# Side-chain swaps in a nanobody against an anti-sigma factor antagonist

A helical glutamate, met by all three CDR loops of the starting nanobody, marks this site on an anti-sigma factor antagonist from candidate-phyla bacteria. All structures and binding changes here come from computation, not experiment.

Target: MSTQLSIAFGESPDPAVKVVTLTGEMDEISLETLKNQMDPVLNDSAIKAVIFDLQNLSFINSKGIGYLVAVHTHLAKDHRKLLLARAQEAVMDVISLVGLTSIIPHFESPEKAFQGAL

Starting nanobody: QVQLQESGGGLVQAGGSLRLSCAASGITISDNNNAWYRQTPGKQRERIAIIFKDGTIHYVDSVKGRFTISRDDAKNTMYLQMNSLIPEDTAVYYCNLIRWRGGKWETFWGRGTQVTVSS

The two are predicted to dock like this:
């Protein structure tokens, strides 16, 4: 079907911690929309942590991984955090293979990710 | 029906101490993360202390070393011990329970209790 990526901005119990739910596929085609929608969040200094909830993300390639690293690097300049939650098996296999979890922590639930963001 | 009841607020001189209590009914505090918030007029509520289900505790810098969050699971009650109070601590204090359930955050608030610190 479509290779679209749906992006939903949620709240957490702390307004400084933003939850972003990604649904679909994360590749070079879908990344343009994600970058545009994420720019306001990444440039808002009141947001100290971003959690990507990956429960509904079915696919990620090297371009998607590169974006995660870029977001991490951008946030880290101001001591802000990127955290991942609930990656499914296929996505987790890619993330683990490239060693991403050594620099961007992954959590089994949004609740644990929220705890990690503080 | 979930109810959170704060008590222990009031007027206190700077340098003094207060202990806030939050008794929960209709919900078990040990199944939740337990937090205290405060709000001054014209500002958003801020979380000042949280104790997570696993016992991990976090304080904001402005209260660290002066305030202590704790809970008594047997009494289903959480506490905030507030020492070395300063006028800037004047606010309405809210207890708060937070849990992830059914794919969403569930948040429960008390009615708030006023703390006024006079110089």
């Amino acid at each position: 079907m479509s290779t679209q990526l749906s992006i939903a901005f949620g709240e957490s119990p702390d307004p400084a911690v933003k939850v972003v739910t990604l649904t679909g596929e994360m590749d070079e085609i879908s990344l343009e929309t994600l970058k545009n929608q994420m720019d306001p969040v990444l440039n808002d200094s009141a947001i100290k942590a971003v959690i990507f909830d990956l429960q509904n993300l079915s696919f990620i390639n090297s371009k998607g991984i590169g974006y995660l690293v870029a977001v991490h690097t951008h946030l880290a300049k101001d001591h802000r955090k990127l955290l991942l939650a609930r990656a499914q098996e296929a996505v987790m296999d890619v993330i683990s293979l490239v060693g991403l979890t050594s620099i961007i922590p992954h959590f089994e639930s949004p609740e644990k990710a929220f705890q990690g963001a503080l | 029906q979930v109810q959170l009841q704060e008590s222990g607020g009031g007027l206190v001189q700077a340098g003094g101490s207060l202990r806030l209590s939050c008794a929960a009914s209709g919900i078990t505090i040990s199944d939740n993360n337990n937090a205290w918030y405060r709000q001054t007029p014209g500002k958003q509520r801020e979380r000042i202390a949280i104790i997570f289900k696993d016992g991990t505790i976090h304080y904001v810098d402005s209260v660290k070393g002066r305030f202590t969050i704790s809970r008594d699971d047997a009494k289903n009650t959480m506490y905030l011990q507030m020492n070395s109070l300063i006028p800037e601590d004047t606010a309405v204090y809210y207890c708060n329970l937070i849990r992830w359930r059914g794919g969403k955050w569930e948040t429960f608030w008390g009615r708030g209790t006023q703390v006024t610190v006079s110089s």

Numbering is sequential along each chain, not by an antibody scheme. The glutamate, E111, shares its helix with target P110, F114 and Q115, while L118 and the stretch from E11 to A16 lie in loops. Each mutant is made from, and compared with, the best design so far, called the reference.

## 1. Positions 33 and 100

Against the reference, swapping N to G at position 33 and W to L at position 100 likely loses heavily on predicted binding. In the reference, N33 of CDR1 hydrogen-bonds to target E111, and W100 of CDR3 lies against target P110 and E111. The mutant has no reliable pose, and either loss could be responsible.

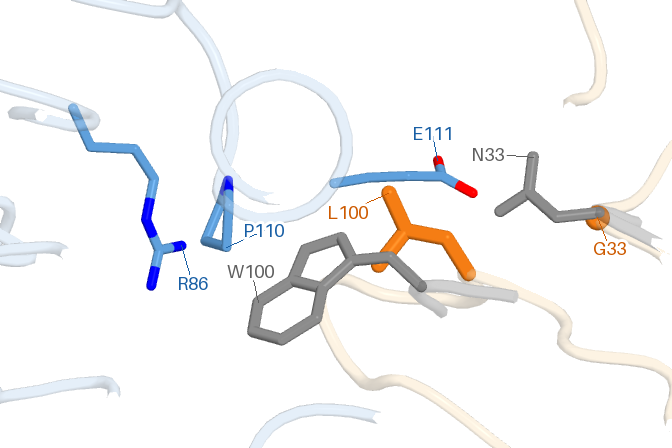
The swaps at positions 33 and 100, laid onto the earlier pose near R86, P110 and E111, with old side chains gray, new ones orange and target residues blue. In every panel, a dashed line is a polar contact in that particular model; some don't hold up in repeat predictions, and the text doesn't count them.

## 2. Positions 53 and 105

With K to R at position 53 and W to L at position 105, the binder is predicted to bind much less tightly. K53 of CDR2 normally forms a salt bridge with target E111, while W105 of CDR3 covers target P13, P110, E111 and F114. The mutant cannot be placed with confidence, and this pairing does not separate the swaps.

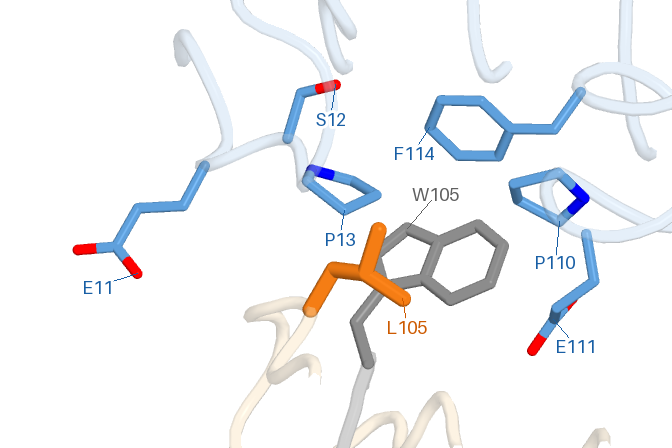
W to L at position 105, with target P13, P110, E111 and F114.

## 3. Positions 54 and 58

Where CDR2 takes D to Q at position 54 and H to F at position 58, predicted affinity is roughly preserved. Position 54 gives up its hydrogen bond to target Q115, while F58 rests on target Q115 and L118, the latter only grazed by histidine. Other contacts shift too, and added packing may offset lost hydrogen bonding. The reference stays.

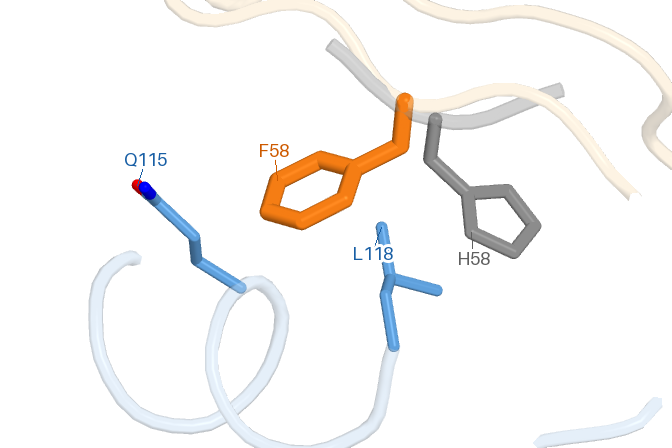
H to F at position 58, with target Q115 and L118.

## 4. Position 98

Binding-wise, the mutant with I to Y at position 98 is predicted to be essentially unchanged. This CDR3 side chain keeps its contact with target P13 and now reaches target F114. The extra reach brings no evident benefit, so the swap is not kept.

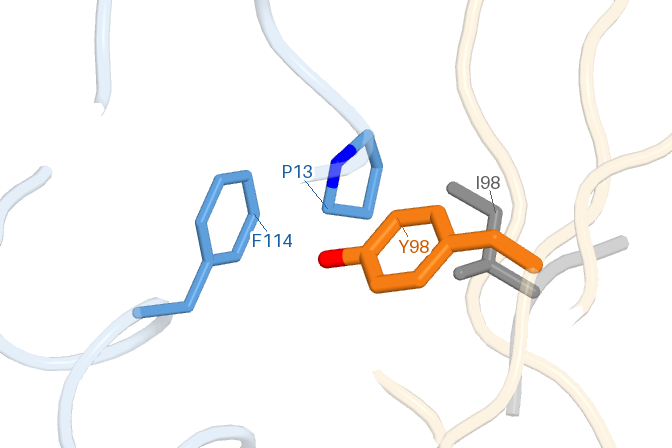
I to Y at position 98, with target P13 and F114.

## 5. Positions 33 and 99

Against the reference, N to Y at position 33 with R to P at position 99 likely loses on modelled binding. Y33 hydrogen-bonds to the backbone of target E111 and lies against E111 and F114. In CDR3, R99 only brushes E111, and P99 makes no lasting contact. Proline may distort the loop, or tyrosine may be too bulky; neither is tested alone.

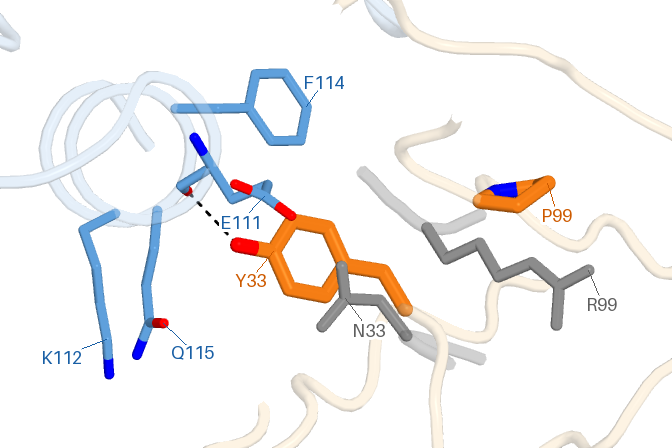
The swaps at positions 33 and 99, with target E111, F114 and Q115.

## 6. Positions 54 and 58

With D to F at position 54 and H to Q at position 58, the binder is expected to bind far less tightly. No dependable pose emerges. Phenylalanine cannot reproduce the hydrogen bond from D54 to target Q115, but mutant 3 loses that bond and still ties. Bulk at 54 or loss of the ring at 58, near target L118, may matter more.

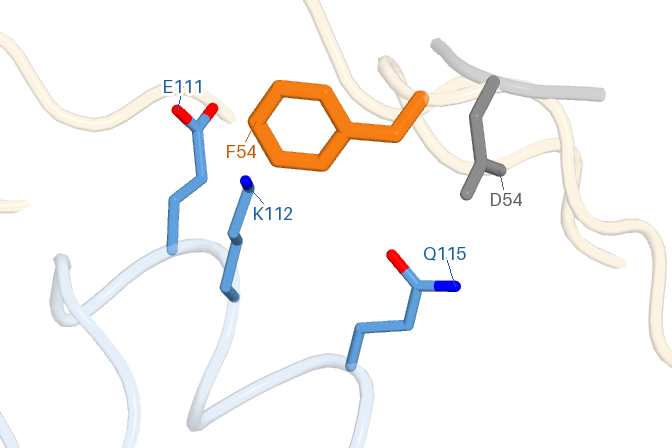
D to F at position 54, with target E111, K112 and Q115.

## 7. Position 105

Where W to L at position 105 is made alone, computed affinity holds about level. Leucine leaves target P110, E111 and F114 and settles against E11, S12 and P13 in the target loop. The swap is not kept, but its tolerance points to arginine at 53 as the likelier problem in mutant 2.

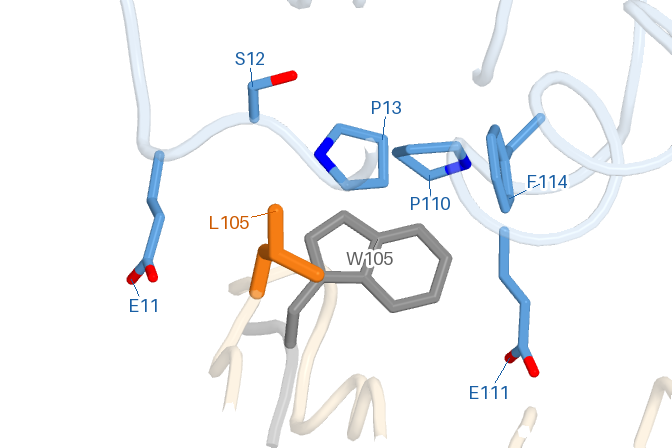
W to L at position 105, with target E11, S12, P13, P110, E111 and F114.

## 8. Position 52

Binding-wise, the mutant with F to Y at position 52 is predicted to be severely impaired. F52 of CDR2 sits against target F114, Q115 and L118, whereas the mutant has no trustworthy pose. The added hydroxyl may lack room or a polar partner on this largely nonpolar patch.

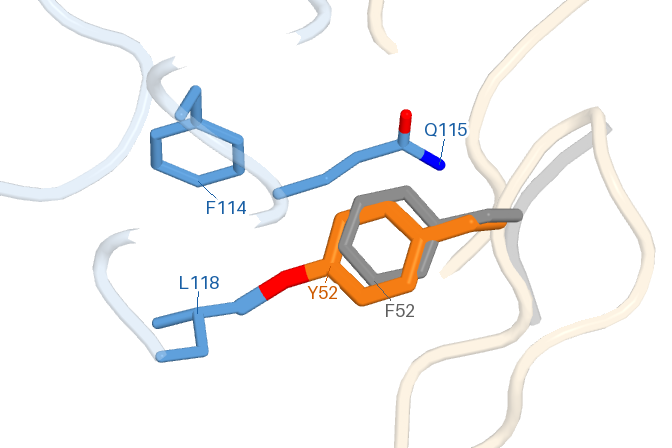
F to Y at position 52, with target F114, Q115 and L118.

## 9. Position 98

Against the reference, I to L at position 98 likely wins on predicted binding by a wide margin. Isoleucine touches target P13, whereas leucine spans P13 and F114. Tyrosine reaches both without benefit, so the advantage plausibly comes from how leucine's compact, nonpolar shape fits between them.

Binder Y37 moves its hydrogen bond from the target's P13 backbone to D14, while binder Q44 and I50 pick up target P15 and F114, respectively. Binder N33 and K53 lose their bonds to target E111. Similar gains occur in mutants that tie, so contacts explain the result only partly. This mutant becomes the reference.

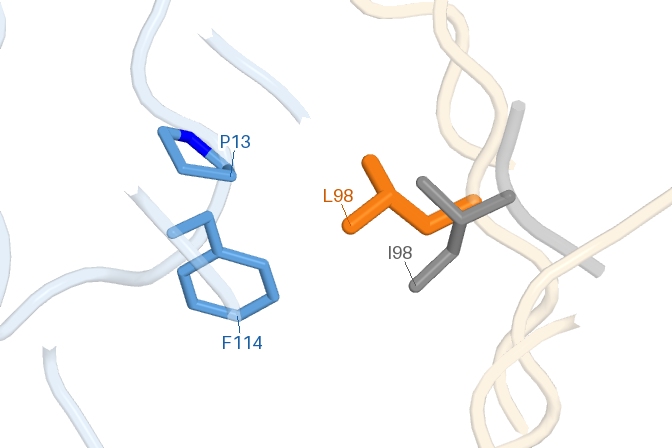
I to L at position 98, with target P13 and F114.

## 10. Positions 56 and 105

With T to I at position 56 and W to F at position 105, the binder is predicted to bind more tightly. In CDR2, I56 gives up threonine's hydrogen bond to target Q115. F105 leaves target F114, keeps P13, P110 and E111, and adds E11, S12 and the strand residue V19. Binder N33 and K53 regain their bonds to E111. The smaller ring may seat better, but neither swap can be credited alone. Both are carried forward.

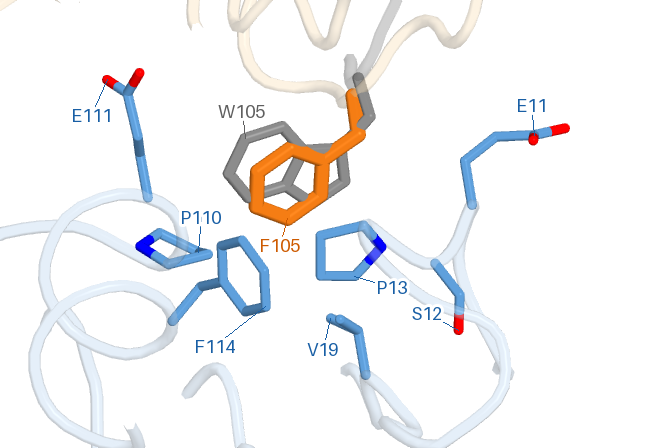
W to F at position 105, with target E11, S12, P13, V19, P110, E111 and F114.

## 11. Position 100

Where W to Y at position 100 is made, predicted affinity falls sharply. W100 in the reference covers target R86, P110 and E111, and the mutant yields no credible pose. The broad indole ring may supply a packing surface that tyrosine cannot match.

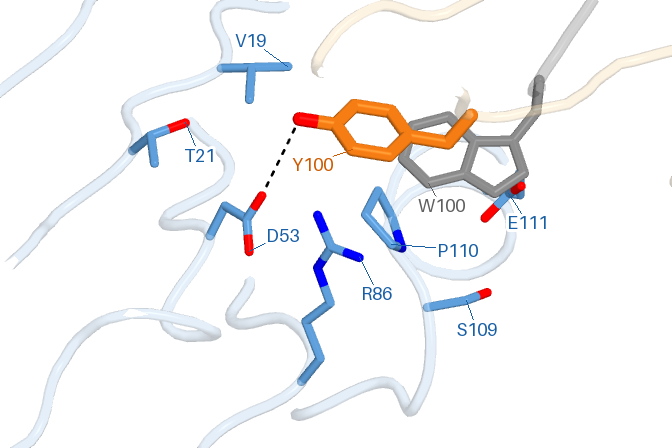
W to Y at position 100, with target R86, P110 and E111.

## 12. Position 103

Binding-wise, the mutant with G to A at position 103 is predicted to be badly impaired. This CDR3 glycine skims target R86, while alanine contacts target P110. Binder W100 gains target P13 and F114, but binder I50 leaves F114 and N33 loses its bond to target E111. These exchanges hardly explain so large a drop; the loop may need a backbone shape that favors glycine.

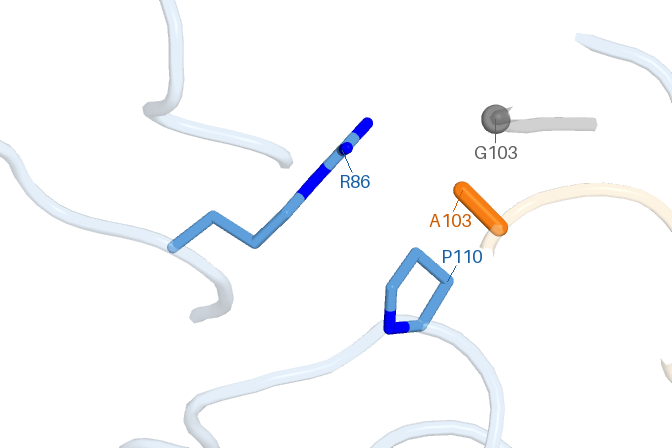
G to A at position 103, with target R86 and P110.

## 13. Position 50

Against the reference, I to L at position 50 likely loses on computed binding by a large margin. I50 of CDR2 rests on target F114, and the mutant cannot be reliably positioned. The two side chains are equal in size, which suggests that the location of the branch matters here.

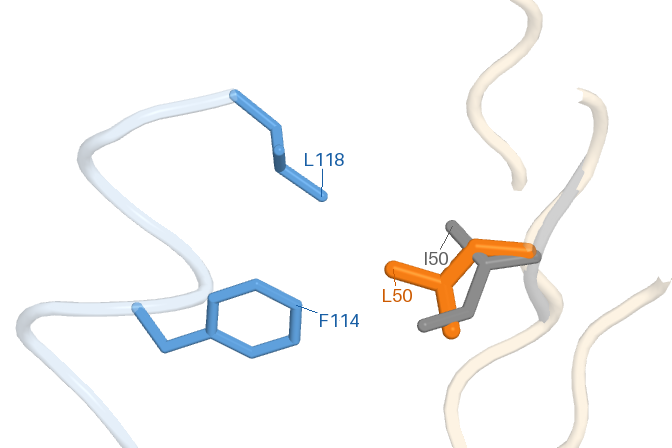
I to L at position 50, laid onto the earlier pose, with target F114 and L118.

## 14. Position 53

With K to R at position 53 alone, the binder is expected to bind much less tightly. As in mutant 2, no convincing pose results. Arginine keeps the positive charge, so its longer, flat-ended side chain may not fit where lysine pairs with target E111.

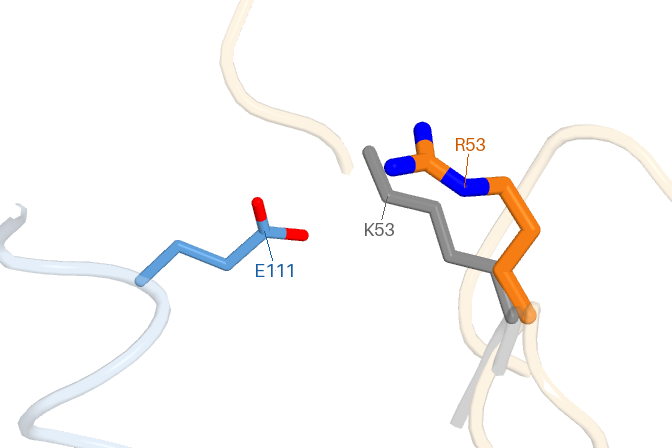
K to R at position 53, laid onto the earlier pose, with target E111.

## 15. Position 100

Where W to K at position 100 is made, modelled affinity drops steeply. The pose is again unresolved. Lysine could in principle pair with target E111, but it brings positive charge near target R86 and offers no ring to P110. Lost surface is the explanation that also fits tyrosine and leucine.

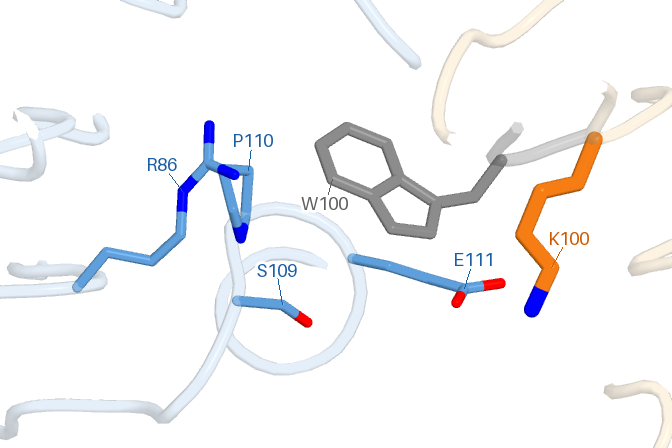
W to K at position 100, laid onto the earlier pose, with target R86, P110 and E111.

## 16. Position 33

Binding-wise, the mutant with N to H at position 33 is predicted to be improved. Histidine keeps the hydrogen bond to target E111 and also packs against that residue, while binder F105 releases target S12. A small polar ring seems to provide bonding and surface without tyrosine's bulk. This mutant becomes the reference.

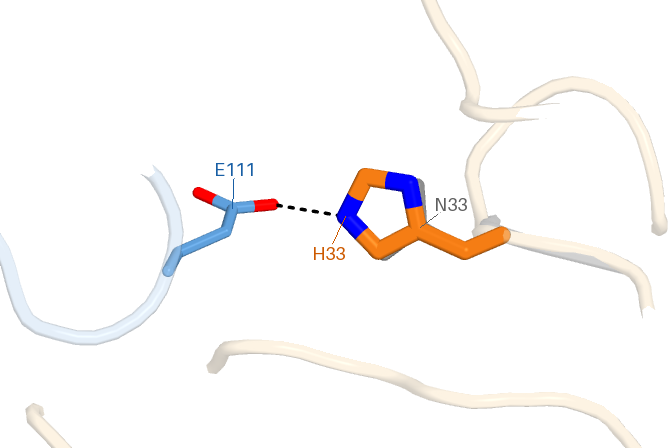
N to H at position 33, with target E111.

## 17. Position 98

Against the reference, L to K at position 98 likely loses on predicted binding. Lysine retains target P13 and F114 and adds a hydrogen bond to the P13 backbone, but binder F105 loses target E11 and V19. The new bond may not repay the cost of placing a charge among nonpolar residues.

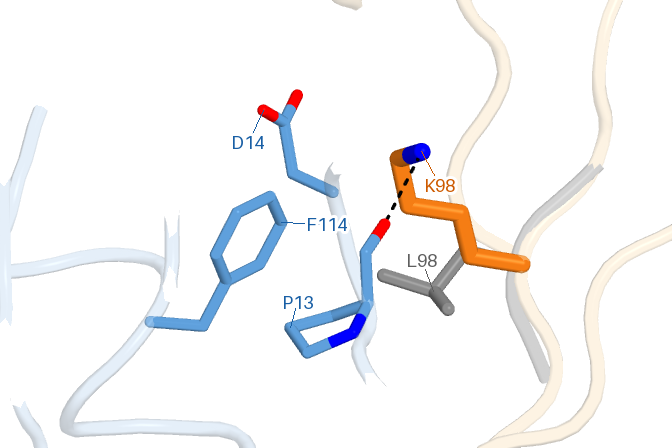
L to K at position 98, with target P13, D14 and F114.

## 18. Position 52

With F to L at position 52, the binder is predicted to bind about as tightly. Leucine keeps target Q115 and L118 but not F114. Binder I50 gains target L118 as R47 loses it, T107 gains target P13, and D54 loses its bond to target Q115. A nonpolar side chain seems sufficient at 52, even without a ring. The reference stays.

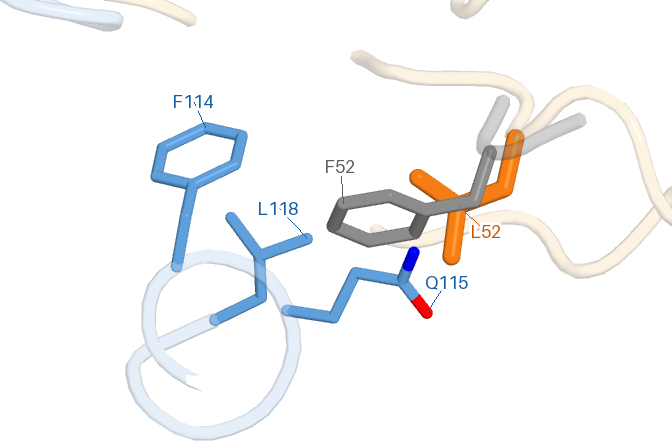
F to L at position 52, with target F114, Q115 and L118.

## What the target favors

The best design is mutant 16, which carries H33, I56, L98 and F105. It has a confidently modelled interface and is predicted to bind far better than the start.

Final nanobody: QVQLQESGGGLVQAGGSLRLSCAASGITISDNHNAWYRQTPGKQRERIAIIFKDGIIHYVDSVKGRFTISRDDAKNTMYLQMNSLIPEDTAVYYCNLLRWRGGKFETFWGRGTQVTVSS

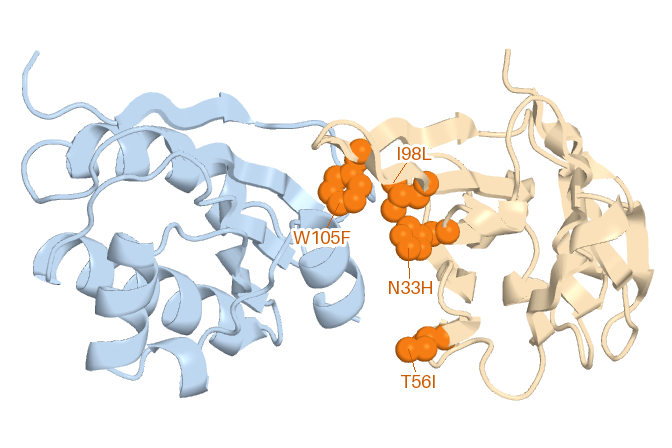
The whole final complex, with the target pale blue, the binder pale orange and side chains that differ from the start as orange spheres.

The predictions favor a nonpolar center around target P13 and F114, with leucine at binder position 98, isoleucine at 50, and phenylalanine or leucine at 52. F105, tested only alongside I56, links the target's loop, strand and helix. Target E111 is best served by binder H33 and K53, with W100 covering it together with R86 and P110.

The framework also contributes in the model, although it is never varied. Binder R47 forms a salt bridge with target D14, Y37 hydrogen-bonds to D14, and Q44 rests on target P15. Hydrogen bonds to target Q115 appear more dispensable.

The predictions argue against a charge at binder position 98, a hydroxyl at 52 and smaller side chains at 100. They also disfavor arginine at 53, leucine at 50 and alanine in place of G103, which suggests that this target demands a close match in shape as well as in charge and polarity.